Mutating a nanobody against an SRPBCC domain-containing protein

The target is an SRPBCC domain-containing protein from Corynebacterium.

Target sequence: MRDFTASFSVPATREEVYEAITKPKTWWDERVEGDAAEQGSEFHYSDDDRYVGFSVKEADDGKRIVWDVEPTDNPKEDHEWDDTSLIFDIEEDESGKTKVNFTHRGMRPHDSGYEEIAKEWRERIAKGLQPLIRRREENSTDS

Starting nanobody, with residues numbered consecutively along the chain: QVQLQESGGGLVQAGGSLRLSCAASGNIDEDFYMGWYRQAPGKEREFVAAIDDDGLIFYADSVKGRFTISRDNAKNTVYLQMNSLKPEDTAVYYCASDDDDYWGQGTQVTVSS

Predicted structure:
């Protein structure tokens, strides 16, 4: 099995970071539908080529989110994601910033499938999630 | 356009160290991240490490704990410190930006046993 992992720190509270993570429509893709925040809720990602369904297994406010990939009846289901989980651990680092540890756990991709998913995560984190949180902090000083 | 210039490759014995550098020039936007891929003979190019201008870092599992990526934002230069090198690390190492938008010409790293 292969895991994708990434870590970063932001000058935001754990609660602000947790809220941003649980709204994947804003940082991952606008086509995300459902509830990614409440334990036991379900959401999915869908585009022209693929579908991935999720359940919220753990939702510990300001500390941890676990999304399990769930099997679906959708004919576009992307089986590269089968039996995997998305895990966000949120903690205060030694400098007083909030550290996010992201794991996509349990992948068994074919030769190129892991790298395609890993490249997607690098882009979504570097160009979506991290700058979204940082820009919210910059804008909050307007008032 | 962005131009990428690698340096620092060479021949080293197993267990040794090398430091690669990649300097970027041209029109560099915010949230620009740079990193390293490598390609061994007969294999597909694989991701090694990347870093953005805010200190976000990614590593491939095969190099985690042995390689360290760092960045000098004033020079738009990324460094790959490669320690505890193994013969399996033998490859052409390519600097890349935003994973695959821009590529350098590559620098050869050869680890002899």
């Amino acid at each position: 099995m292969r895991d994708f992992t990434a870590s970063f720190s932001v000058p935001a509270t754990r609660e602000e970071v947790y809220e941003a993570i649980t709204k994947p429509k804003t940082w991952w893709d606008e086509r995300v539908e459902g509830d990614a925040a409440e334990q036991g809720s379900e959401f999915h990602y869908s585009d022209d080529d693929r579908y991935v369904g999720f359940s919220v297994k753990e939702a510990d406010d300001g500390k941890r989110i676990v999304w399990d990939v769930e099997p679906t009846d959708n004919p576009k289901e992307d089986h590269e994601w089968d039996d995997t989980s998305l895990i966000f651990d949120i903690e205060e680092d030694e400098s007083g910033k909030t550290k996010v540890n992201f794991t996509h756990r349990g992948m068994r991709p074919h030769d190129s499938g892991y790298e395609e998913i890993a490249k997607e995560w690098r882009e979504r984190i570097a160009k979506g999630l991290q700058p979204l949180i940082r820009r919210r902090e910059e804008n909050s000083t307007d008032s | 356009q962005v131009q990428l210039q690698e340096s620092g490759g060479g021949l080293v014995q197993a267990g040794g160290s090398l430091r690669l550098s990649c300097a970027a020039s041209g029109n560099i936007d915010e949230d620009f991240y740079m990193g390293w891929y490598r390609q061994a003979p007969g294999k597909e190019r694989e991701f090694v490490a990347a870093i953005d201008d805010d200190g976000l870092i990614f590593y491939a599992d095969s190099v985690k704990g042995r390689f360290t990526i760092s960045r000098d934002n004033a020079k738009n230069t990324v460094y790959l410190q490669m320690n505890s090198l193994k013969p399996e690390d033998t490859a052409v190492y390519y600097c890349a930006s935003d994973d695959d938008d821009y590529w350098g010409q590559g620098t050869q790293v050869t680890v002899s046993s």

All structures and binding effects described here are computed predictions, not measurements.

The first step pairs D54E in CDR2 with D99T in CDR3. The binder bearing them is predicted to stick to the target less well than the parent sequence, the best design so far. Binder Asp54 makes a hydrogen bond to target Gln130 and a salt bridge to target Arg134, while the longer glutamate only grazes both. Thr99 removes a negative charge near target Glu123, but any relief seems too small to compensate.

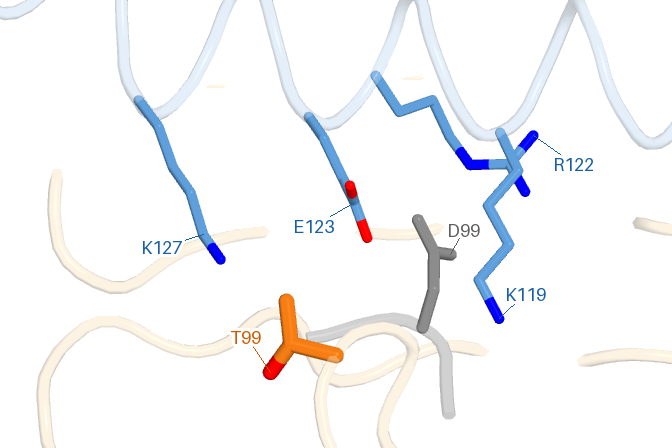
D99T near target Lys119, Arg122, Glu123 and Lys127, with the old side chain gray, the new one orange and target residues blue. Throughout, dashed lines are the polar contacts of just the one model drawn; the description keeps to bonds found in a majority of the models.

Next come L56V and Y59H, both in CDR2. Against the parent sequence, this variant loses on predicted affinity. Binder Leu56 nestles against target Phe8, Ile125, Ala126 and Gln130, and the shorter valine reaches only Phe8 and Gln130. The binder shifts and its His59 hydrogen-bonds to target Thr5, which apparently does not repay the lost hydrophobic contact.

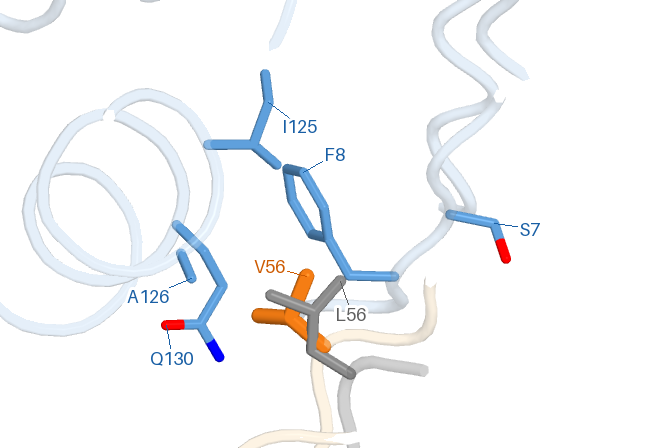
L56V with target Ser7, Phe8, Ile125, Ala126 and Gln130.

The mutant with E30D in CDR1 and D100E in CDR3 should bind less avidly than the parent sequence. Binder Glu30 only brushes target Arg135, whereas Asp100 forms a salt bridge with target Lys119. Both swaps keep the charge and alter its reach, but the variant cannot be placed reliably, so the cause stays open.

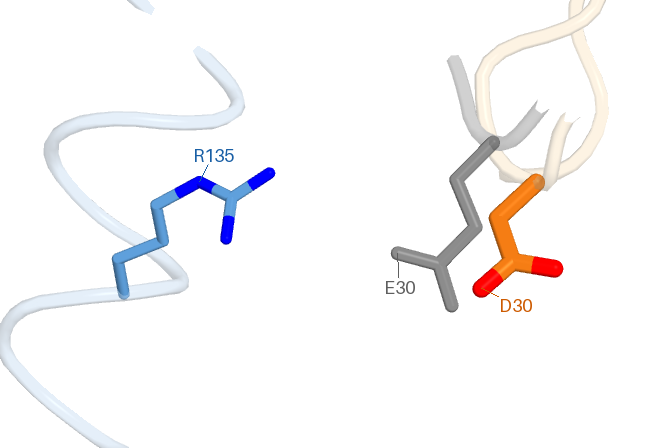
E30D near target Arg135, with the variant laid onto the earlier pose.

With L56F and F58P in CDR2, the binder is expected to hold the target less well than the parent sequence. Binder Phe58 lies against target Phe4, Ala6, Arg122 and Ile125, while proline touches just Phe4 and Ala118. The bulkier Phe56 takes over some of those contacts in a shifted pose but gives up target Phe8 and Gln130. The original pair probably fits this surface better.

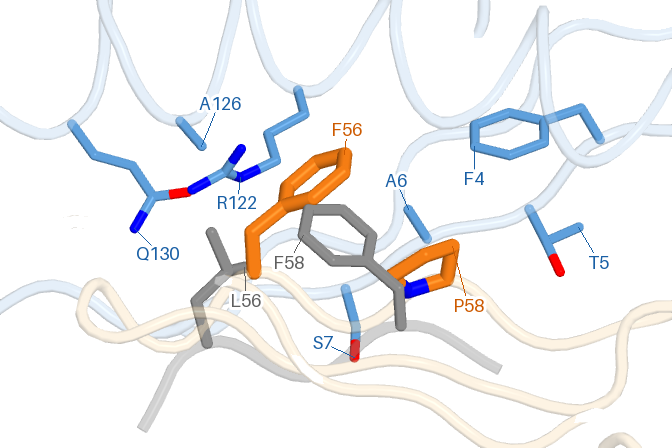
L56F and F58P with target Phe4, Thr5, Ala6, Ser7, Arg122, Ala126 and Gln130.

The E30R and F58G variant loses heavily to the parent sequence on computed affinity. No dependable pose emerges. Glycine removes the binder's Phe58 ring entirely, and arginine could put a positive charge near target Arg135, so either may contribute.

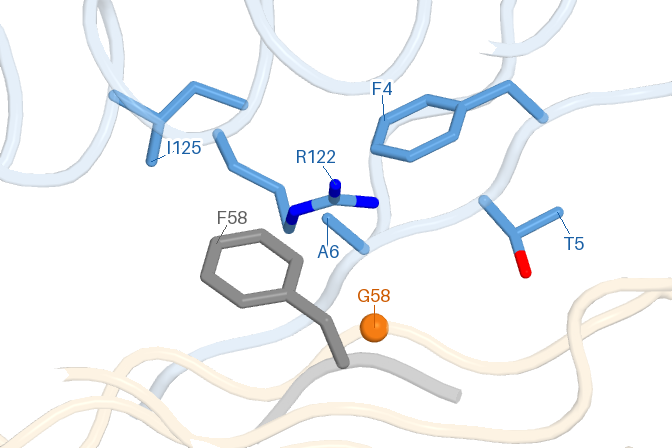
F58G with target Phe4, Thr5, Ala6, Arg122 and Ile125.

The mutant carrying G55D and Y59H in CDR2 should bind more avidly than the parent sequence. Neither binder position had a steady contact, and His59 still has none, but Asp55 forms a salt bridge with target Lys97. Binder Glu30 also pairs with target Arg135, and Asp99 no longer sits close to the like charge of target Glu123. The Lys97 bridge is a plausible cause, though not an isolated one. Both mutations are carried forward.

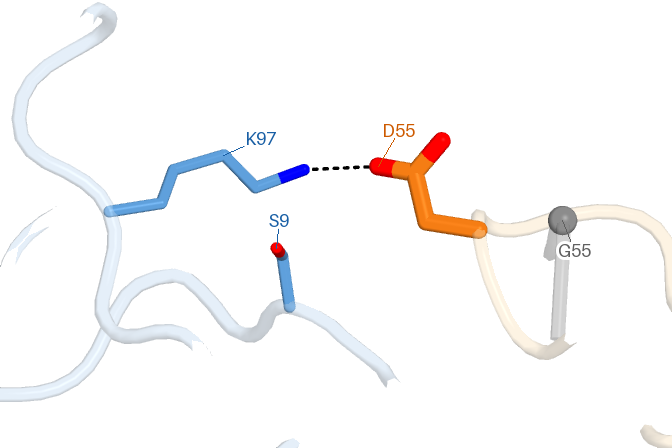
G55D with target Ser9 and Lys97.

A binder with Y33F in CDR1 and D98S in CDR3 is predicted to stick far less well than the new parent sequence. Binder Tyr33 rests on target Ala126 and Lys127, and Asp98 makes a salt bridge with that lysine. The mutations remove a hydroxyl and a charge, but without a trustworthy pose their effects cannot be separated.

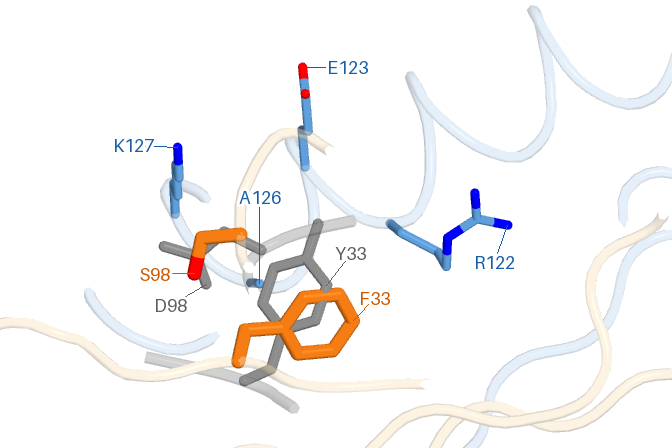
Y33F and D98S with target Arg122, Glu123, Ala126 and Lys127.

Against the parent sequence, the variant with D31S in CDR1 and D99K loses by a wide margin on predicted affinity. In the parent, binder Asp31 pairs with target Arg135, and Asp99 now pairs with target Arg122. The variant's position is uncertain, but a lysine facing target Arg122 and Lys119 would likely turn attraction into repulsion.

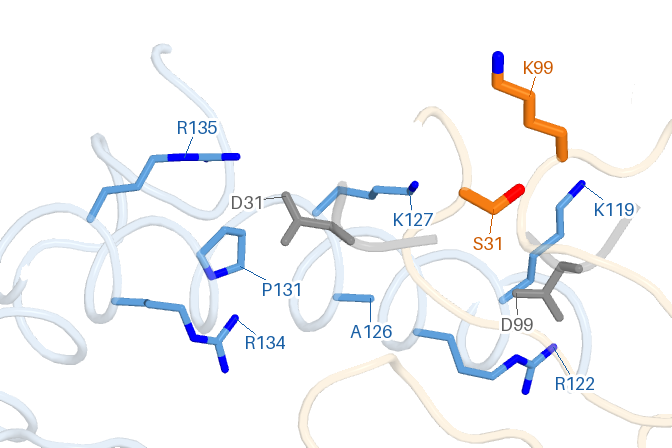
D31S and D99K, laid onto the earlier pose, with target Lys119, Arg122, Ala126, Lys127, Pro131, Arg134 and Arg135.

The mutant with D31I and, in CDR2, I57T should bind more avidly than the parent sequence. Binder Ile31 gives up the aspartate's contacts with target Lys127, Pro131 and Arg135, and the salt bridges of binder Glu30 and Asp98 go too. In exchange, binder Thr57 makes a backbone-to-backbone hydrogen bond with Ser7, on a target strand that Ile57 scarcely reached. Binder Phe32 also settles against target Lys127, and Asp52 hydrogen-bonds to target Gln130. The lost bridges thus appear dispensable in this arrangement, and both mutations are kept.

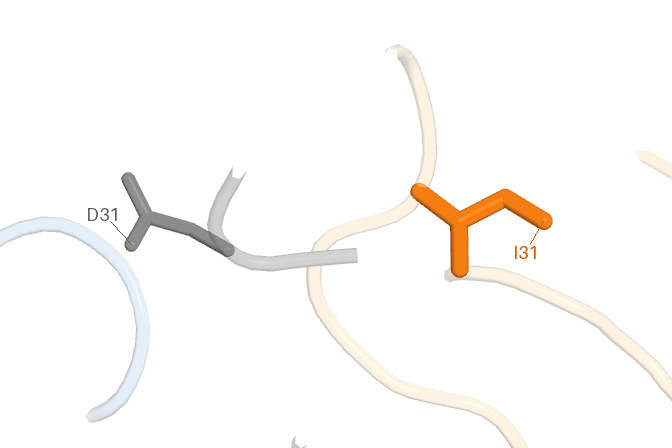
D31I, with the old binder laid onto the new pose and no target residue close enough to draw.

With D101L alone in CDR3, the binder is predicted to stick better than the parent sequence. Neither aspartate nor leucine makes steady contact with the target here, so the contacts do not explain the gain. The mutation joins the parent sequence.

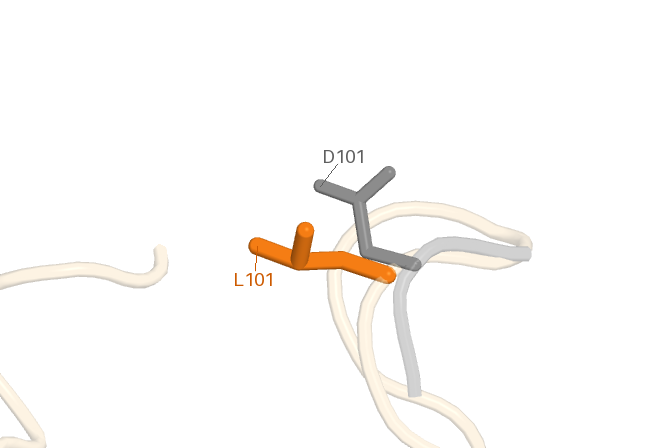
D101L, with no target residue close enough to draw.

The single mutation D100E loses to the parent sequence on computed affinity. Binder Glu100 keeps the salt bridge to target Lys119, but neighboring Asp99 loses its hold on target Lys119 and Arg122, and binder Asp98 comes close to the like charge of target Glu123. One extra methylene seems enough to unsettle the loop.

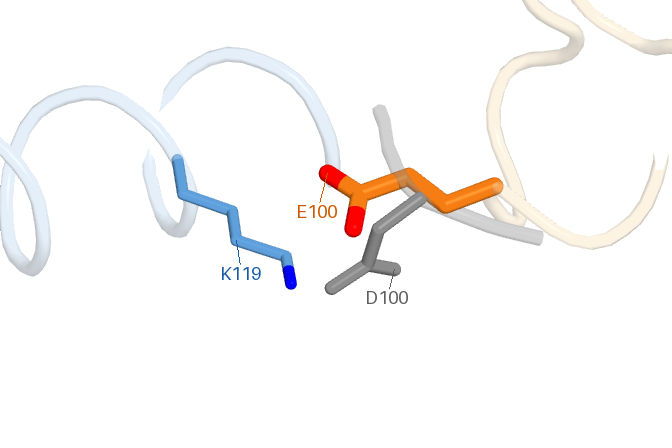
D100E with target Lys119.

The Y33K and F58L mutant should bind far less avidly than the parent sequence. Binder Tyr33 and Phe58 both lean on target Arg122, with Tyr33 also touching Ala126, and Phe58 touching Phe4 and Ala6. The variant has no reliable placement, but losing two aromatic rings and adding a positive charge near an arginine could each hurt.

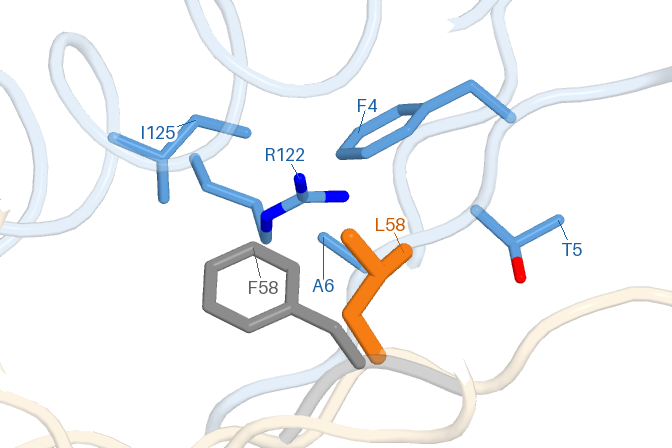
F58L, laid onto the earlier pose, with target Phe4, Thr5, Ala6, Arg122 and Ile125.

The binder bearing only D54Y is expected to stick less well than the parent sequence. Tyrosine still lies against target Arg134 but cannot form the aspartate's salt bridge, and the backbone hydrogen bond with target Gln130 disappears. Binder Asp55 also loses target Lys97. Together with the first step, this suggests that position 54 needs both a negative charge and a short reach.

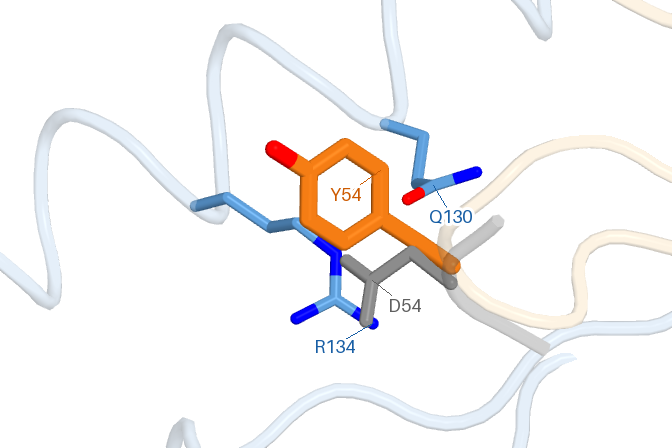
D54Y with target Gln130 and Arg134.

Against the parent sequence, the T57V and D99N variant falls far behind on predicted affinity. Binder Val57 keeps the backbone bond with target Ser7. Asn99 hydrogen-bonds to target Arg122, Glu123 and the Lys119 backbone, but being neutral it forfeits the Arg122 salt bridge. That loss is a likely cause, although the valine may contribute, as may binder Glu44 drawing near target Asp111.

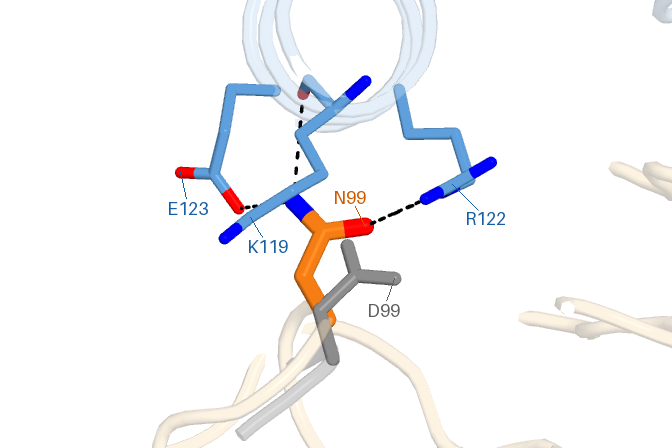
D99N with target Lys119, Arg122 and Glu123.

The mutant with F32Y in CDR1 and D99T should bind much less avidly than the parent sequence. Binder Tyr32 hardly reaches target Lys127, on which the phenylalanine rested. Thr99 touches target Lys119 and Glu123 but again lacks the Arg122 bridge. The binder also loses the links from Asp55 to target Lys97 and from Asp61 to target Asp3.

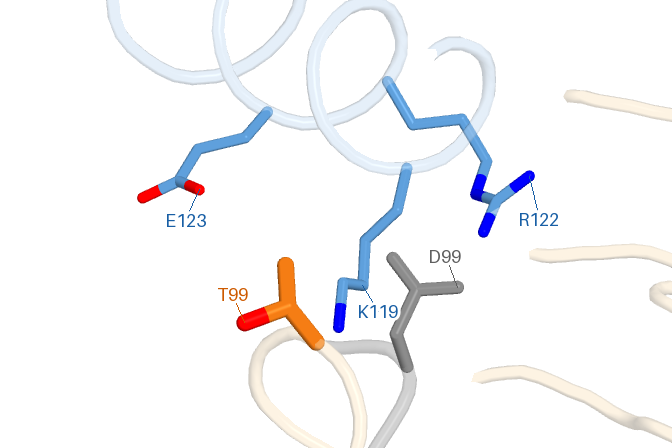
D99T with target Lys119, Arg122 and Glu123.

Bearing F32Y and, in CDR2, D52S, the binder is predicted to stick less well than the parent sequence. Binder Tyr32 stays against target Lys127 and Ser52 keeps the hydrogen bond to target Gln130, so the local contacts explain little. The links to target Lys97 and Asp3 vanish again, and the milder loss than in the previous step fits with binder Asp99 being retained.

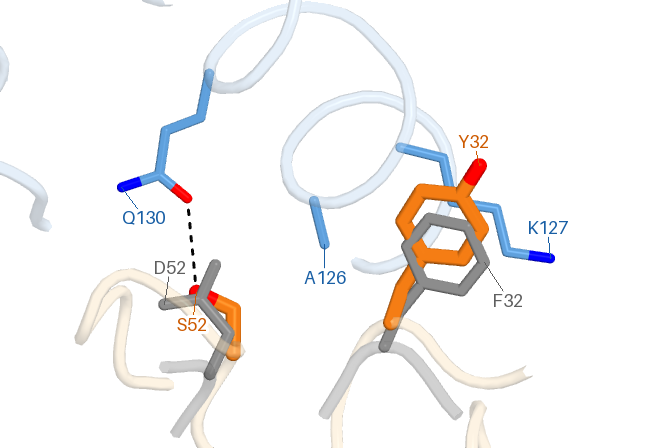
F32Y and D52S with target Ala126, Lys127 and Gln130.

The L56I and D100E variant loses badly to the parent sequence on computed affinity, and its pose is unresolved. Since D100E alone costs less, isoleucine probably adds to the damage. It branches closer to the backbone than leucine and may fit poorly against target Phe8 and Ile125.

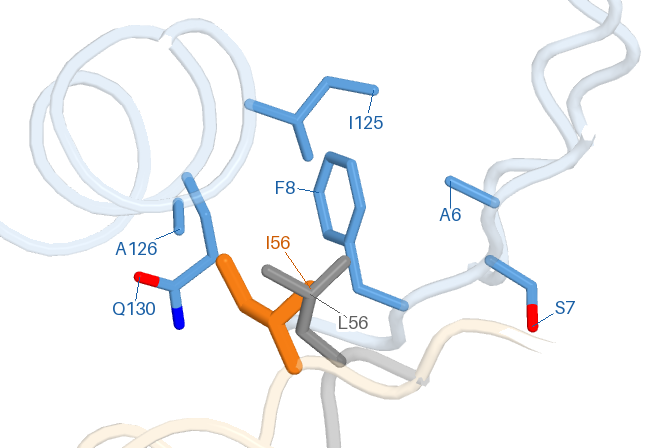
L56I with target Ala6, Ser7, Phe8, Ile125, Ala126 and Gln130.

The D54Q and L56Y mutant should bind far less avidly than the parent sequence. It cannot be positioned with confidence. Glutamine lacks the charge that pairs with target Arg134, and tyrosine may be too bulky for the site that binder Leu56 fills.

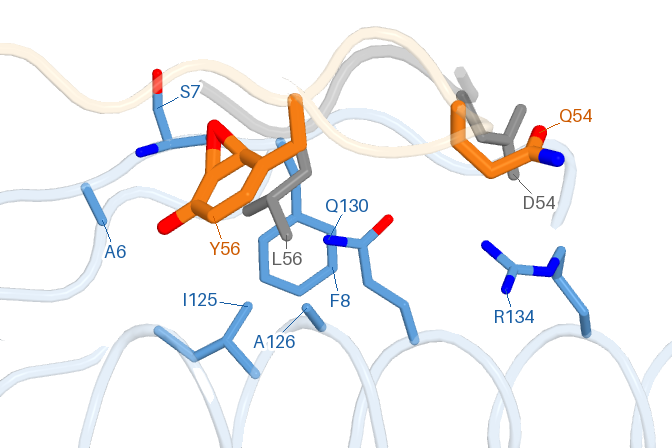
L56Y and D54Q with target Ala6, Ser7, Phe8, Ile125, Ala126, Gln130 and Arg134.

The best design carries D31I, G55D, I57T, Y59H and D101L. It is predicted to bind far better than the starting nanobody, with a confidently modelled interface.

Final sequence: QVQLQESGGGLVQAGGSLRLSCAASGNIDEIFYMGWYRQAPGKEREFVAAIDDDDLTFHADSVKGRFTISRDNAKNTVYLQMNSLKPEDTAVYYCASDDDLYWGQGTQVTVSS

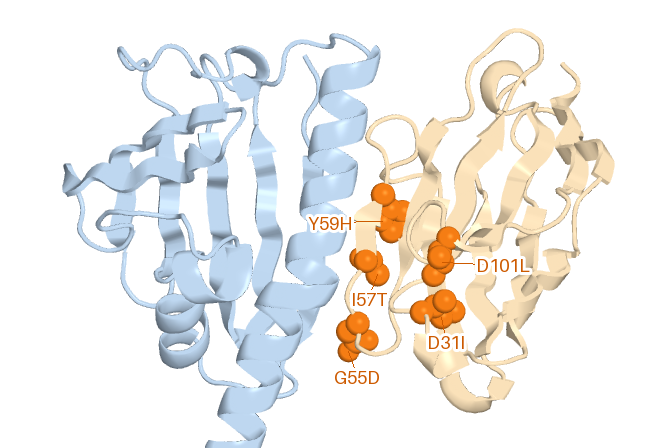
The final complex, with the target pale blue, the binder pale orange and side chains that differ from the start as orange spheres.

The predictions favor a binder that covers the hydrophobic surface between the target's first strand and the helix bearing Ile125 and Ala126. Binder Leu56 and Phe58 form this core, with Thr57 bonding through its backbone to target Ser7. Around it, the binder's aromatic Tyr33 and framework Phe47 lie against target Arg122, and Phe32 against target Lys127.

At the rim, the predictions favor short acidic side chains: binder Asp54 for target Arg134, Asp55 for Lys97, Asp99 for Arg122 and Asp100 for Lys119, with Asp52 hydrogen-bonding to Gln130. They also favor leucine over aspartate at binder position 101, for reasons unseen. They disfavor lengthening Asp54 or Asp100, removing the charge at 54 or 99, reshaping Leu56 and giving up the rings at 33 or 58. Most of these warnings rest on paired mutations, and only D54Y and D100E are shown to be costly on their own.